The starting design is an antibody Fv against a pyrin domain-containing protein from Cyprinoidei.

Target: MMASVKKLLVDSLKELVEADLKDFQWHLVNLYHKRISKSELEKADRLDTVDMMVKCFGPEEAVKVMVDILRKMNQNDLAEQLENEHKQAQTEGNMKTSVSVGGKLNIRK

Starting design: VH: QITLKESGPTLVKPTQTLTLTCTVSGFSLTDYHVNWIRQPPGKALEWLGVIQYNGGTAYNAAFMSRLTITKDNSKNQVVLTMNNMDPVDTATYYCARRGRGDIPGTLDYWGQGTLVTVSS VL: DIQMTQSPSSLSASVGDRVTITCKASQDISDLLAWYQQKPGKAPKLLIYDAKNLQTGVPDRFSGSGYGTDFTFTISSLQPEDIATYFCQQYLLLPLTFGQGTKLEIK

VL lies along the target's helical stretch from K6 to K14, while VH covers E40 through D48. Binder residues are marked VH or VL, unmarked residues are the target's, and numbering is sequential along each chain. All structures and binding outcomes here come from modeled complexes, not measurements.

## Variant 1

VL D28Y + VL L92Y replaces a salt bridge to K7 and a leucine resting against A3, K6 and K7. The pair makes predicted binding far weaker. No reliable pose emerges, so contacts can't tell us which swap is responsible.

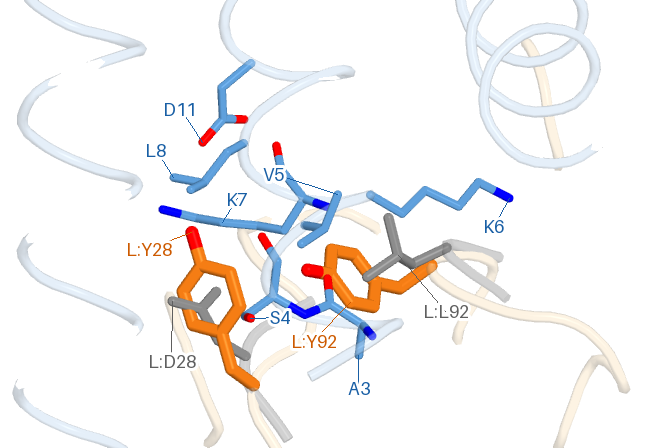
VL D28Y + VL L92Y overlaid on the earlier pose near A3, K6 and K7, with old side chains gray, new ones orange and target residues blue. Each close-up shows one of several predicted models, with close polar atoms joined by dashes; the discussion ignores those that don't recur across predictions.

## Variant 2

VH R98N + VL L93Y changes the arginine paired with D45 and D48, and a leucine touching A3 and K6. Versus the running best, it is predicted to bind far worse. Its placement is uncertain, but losing a positive charge beside those aspartates is a plausible cause.

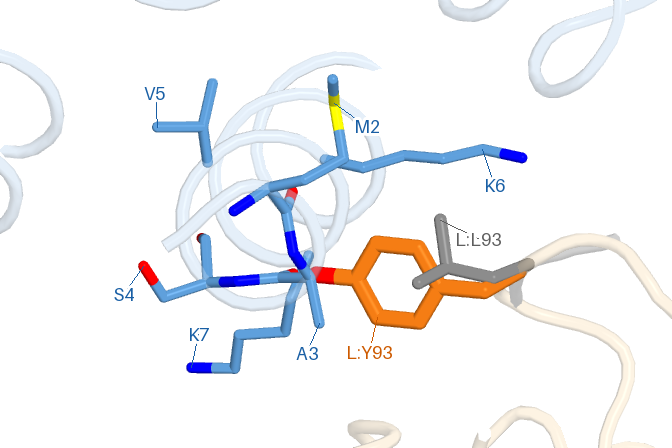
VL L93Y overlaid on the earlier pose near A3 and K6.

## Variant 3

VH R100H + VL L94Y alters an arginine bonded to D48 and the K43 backbone, plus a leucine without consistent contact. The modeled hold is stronger, and both swaps carry forward. The histidine keeps the backbone bond and trades the salt bridge for packing and a hydrogen bond at D45. The tyrosine finds no stable partner, which points to the histidine, though neither swap is tested alone.

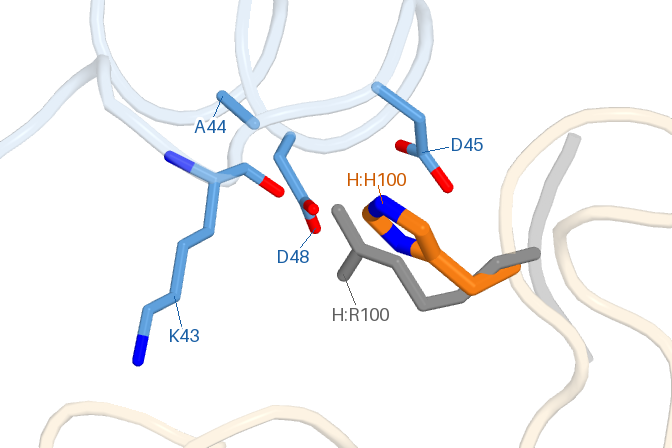
VH R100H with K43, A44, D45 and D48.

## Variant 4

VH Q52W enlarges a CDR-H2 residue that has no lasting contact. With it, the binder is expected to outbind the running best, so it stays. The pose shifts, the tryptophan settles against D48, D51 and M52, and VH H100 reaches A44. The broad ring probably covers surface that glutamine leaves exposed.

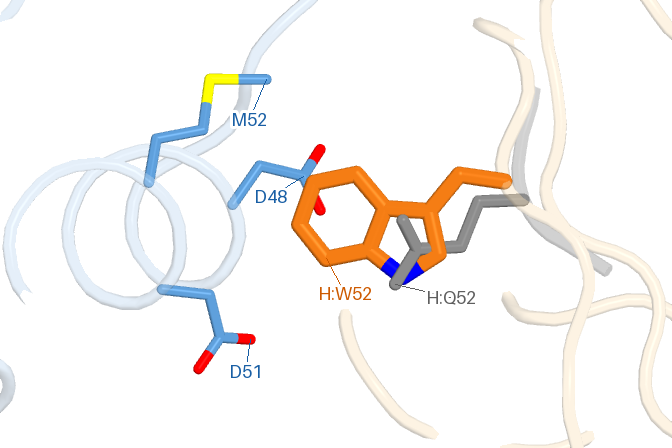
VH Q52W with D48, D51 and M52.

## Variant 5

VH R98Q + VL D31K neutralizes the partner of D45 and D48 and reverses the charge paired with K14. This makes predicted binding far weaker. There is no dependable pose, but either swap could spoil the charge matching.

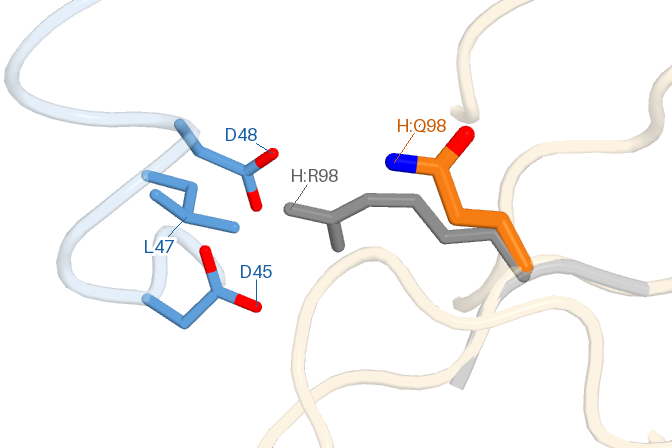
VH R98Q overlaid on the earlier pose near D45, L47 and D48.

## Variant 6

VH H33N + VL D31S changes a histidine hydrogen-bonded to D48 and the aspartate paired with K14. It binds better than the running best in the model and takes its place. Asparagine keeps the D48 bond, and serine hydrogen-bonds to K14.

Nearby, VH W52 switches from packing to hydrogen bonding at D48, and VH Y53 nestles against E40 and A44, while VH T30 and VH H100 lose their bonds to K43. The smaller side chains may let the interface settle, but their effects can't be separated.

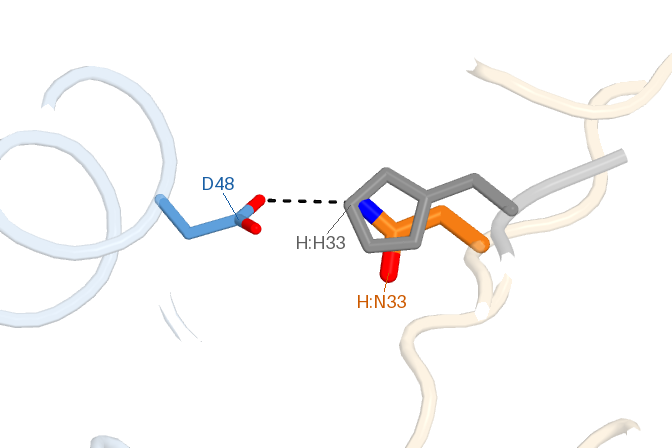
VH H33N with D48.

## Variant 7

VL L92F enlarges the CDR-L3 leucine that now lies against K6, K7 and V10. The predicted hold is far weaker. Phenylalanine keeps the lysine contacts but touches A3 instead of V10. VH W52 also loses D51, VH R98 loses L47, and VL S30 loses K7, suggesting that the ring disturbs the seating of both chains.

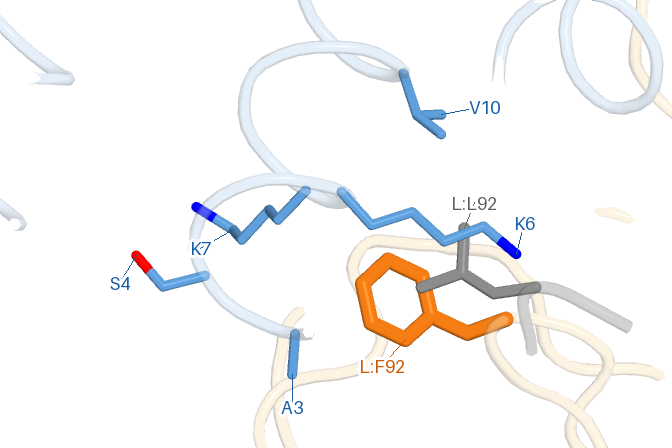
VL L92F with A3, K6, K7 and V10.

## Variant 8

VH P104D + VL L92F changes a proline grazing D45, R46 and L47, along with that same leucine. The variant is expected to fall far short of the running best. The aspartate pairs with R46 but sits near the like charges of E18 and D45. The phenylalanine misses V10, and VH W52 loses D51 and M52. Repulsion may contribute, though VL L92F alone could explain the drop.

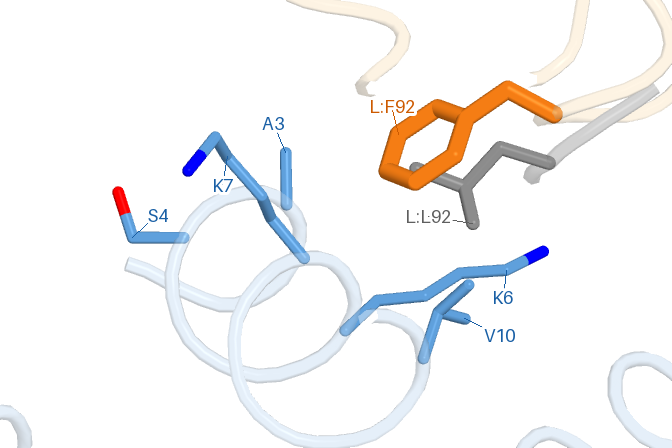
VL L92F with A3, K6, K7 and V10.

## Variant 9

VH W52Y + VH P104R replaces the tryptophan on D48, D51 and M52 and the lightly touching proline. Together they make predicted binding weaker. Tyrosine keeps the packing but hydrogen-bonds to D51 instead of D48, and arginine finds no steady partner. The running best's hydrogen bonds from VL Y94 to D51 and from the VH D102 backbone to R46 disappear, which may explain the cost.

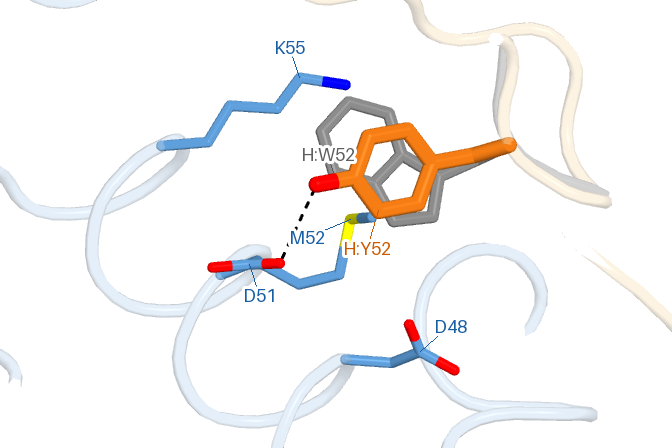
VH W52Y with D48, D51, M52 and K55.

## Variant 10

VH H100G + VL L92F removes the ring resting on D45 and changes the leucine on K6, K7 and V10. Versus the running best, computed binding is far worse. Glycine only brushes D45, and the pose shifts, bringing new contacts with R46 and R108. The losses seen with VL L92F alone recur, so glycine's share is unclear.

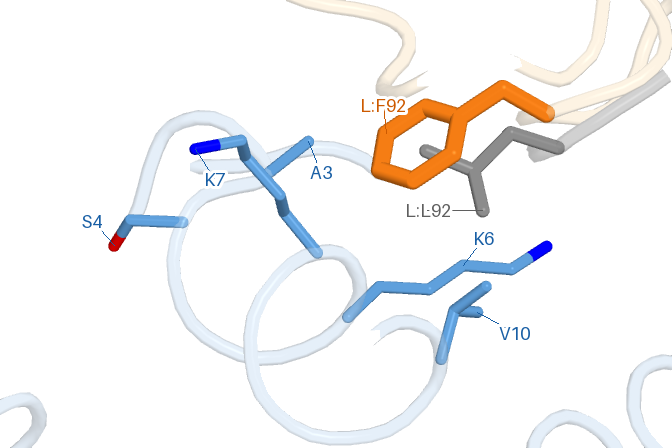
VL L92F with A3, K6, K7 and V10.

## Variant 11

VH T30N alters a CDR-H1 residue that skims K43. The modeled hold is about the same, and the swap is not kept. Asparagine also just skims K43, as might be expected at the interface's edge.

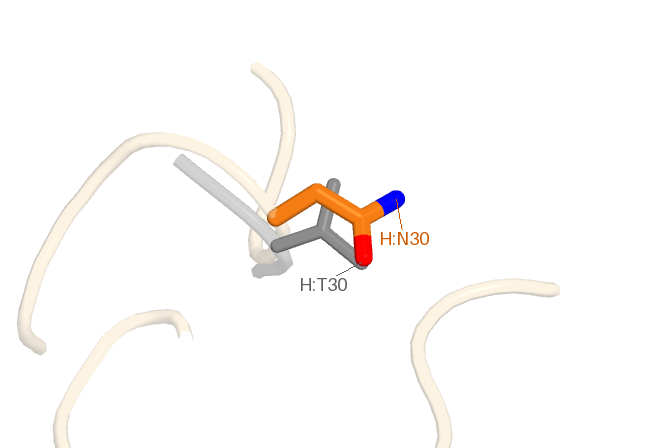
VH T30N, with no target residue close enough to draw.

## Variant 12

VL D28N + VL L32M changes the salt-bridge partner of K7 and a leucine against V10. With both, the binder is predicted to trail the running best by a wide margin. Asparagine still touches K7 without the charge pairing, and methionine moves to L47. VL L92 also loses V10, and VL Y67 its bond to D11. Both the lost charge and the uncovered valine could matter.

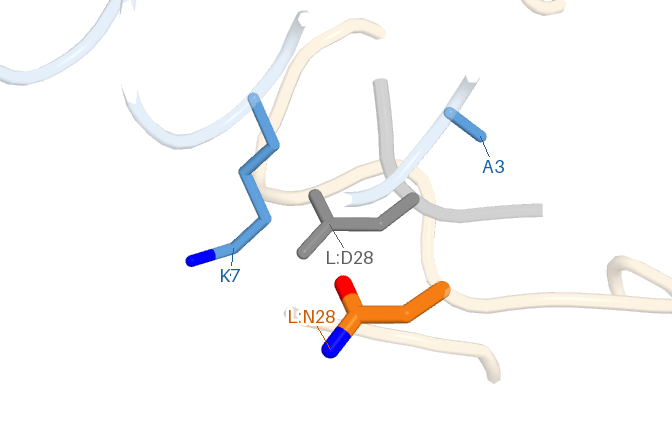
VL D28N with A3 and K7.

## Variant 13

VH W52K replaces the ring that bonds to D48 and covers D51 and M52. It makes computed binding far weaker. Lysine forms a salt bridge with D51, but the ring's contacts vanish, as does the VL Y94 bond to D51. Matching charge apparently can't substitute for broad packing here.

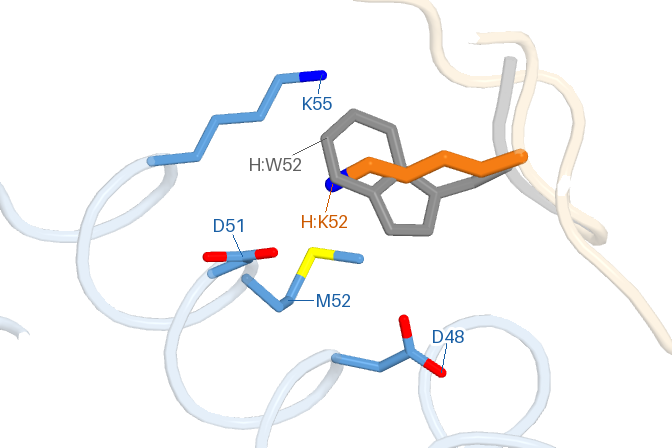
VH W52K with D48, D51, M52 and K55.

## Variant 14

VH W52Y + VL L32W changes that same tryptophan and the CDR-L1 leucine on V10. It is predicted to bind far worse than the running best. Tyrosine again bonds to D51, while the new tryptophan spans V10, K14 and L47 and bonds to D11. However, VL Y67 loses its bonds to K7 and D11, and VL S30 leaves K7. The added bulk may displace useful neighbors, though neither swap is isolated.

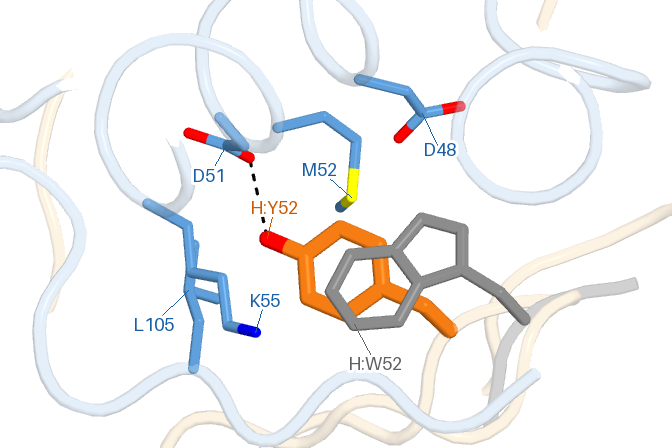
VH W52Y with D48, D51, M52 and K55.

## Variant 15

VH R98F replaces the arginine that pairs with D45 and D48 and leans on L47. The predicted hold is far weaker. No trustworthy pose results, but this single swap shows that the arginine matters, probably because an uncharged ring can't satisfy the aspartates.

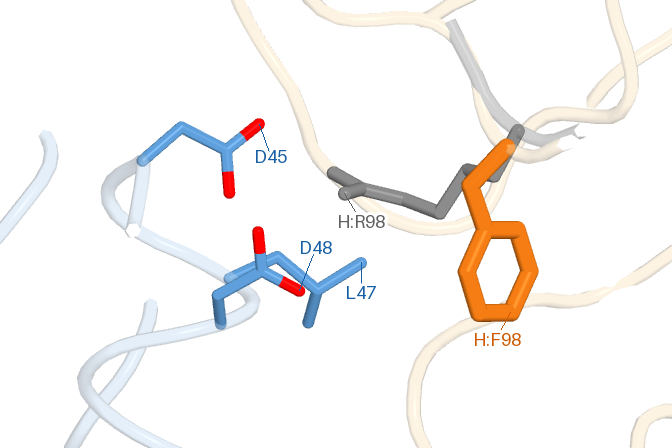
VH R98F overlaid on the earlier pose near D45, L47 and D48.

## Variant 16

VL L32I moves the branch point of the side chain touching V10. With it, the binder is expected to track the running best closely, and the swap is not kept. Isoleucine retains V10 and adds L47, so similar size and hydrophobicity seem sufficient.

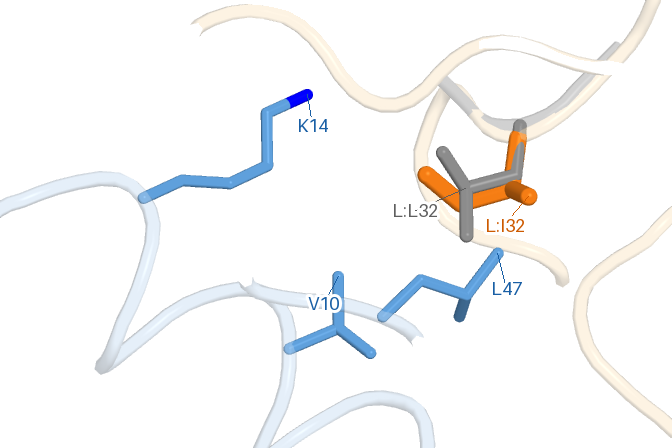
VL L32I with V10, K14 and L47.

## What this target wants

The overall best is variant 6, predicted to bind far better than the start. It carries VH H33N + VH Q52W + VH R100H + VL D31S + VL L94Y.

Final design: VH: QITLKESGPTLVKPTQTLTLTCTVSGFSLTDYNVNWIRQPPGKALEWLGVIWYNGGTAYNAAFMSRLTITKDNSKNQVVLTMNNMDPVDTATYYCARRGHGDIPGTLDYWGQGTLVTVSS VL: DIQMTQSPSSLSASVGDRVTITCKASQDISSLLAWYQQKPGKAPKLLIYDAKNLQTGVPDRFSGSGYGTDFTFTISSLQPEDIATYFCQQYLLYPLTFGQGTKLEIK

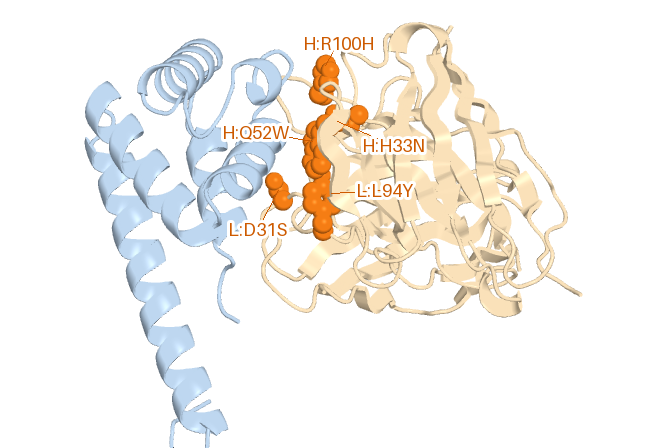
The final complex, with the target pale blue, the binder pale orange and side chains changed from the start as orange spheres.

Around D45, D48 and D51, the predictions favor arginine at VH 98 for salt bridges and tryptophan at VH 52 for packing, with VH Y53 alongside. VH N33, VH H100 and VL Y94 supply hydrogen bonds or ring contacts there, although each arrives with another swap. More positive charge is not automatically better.

Along K6 to K14, they favor medium aliphatic side chains against V10: leucine at VL 92, and leucine or isoleucine at VL 32. Around these, VL D28 and VL D50 pair with lysines, while VL S30, VL S31 and VL Y67 provide hydrogen bonds.

The models argue against replacing VH R98, putting lysine at VH 52 or putting phenylalanine at VL 92. Less directly, paired swaps also warn against losing the charge of VL D28 or adding bulk at VL 32.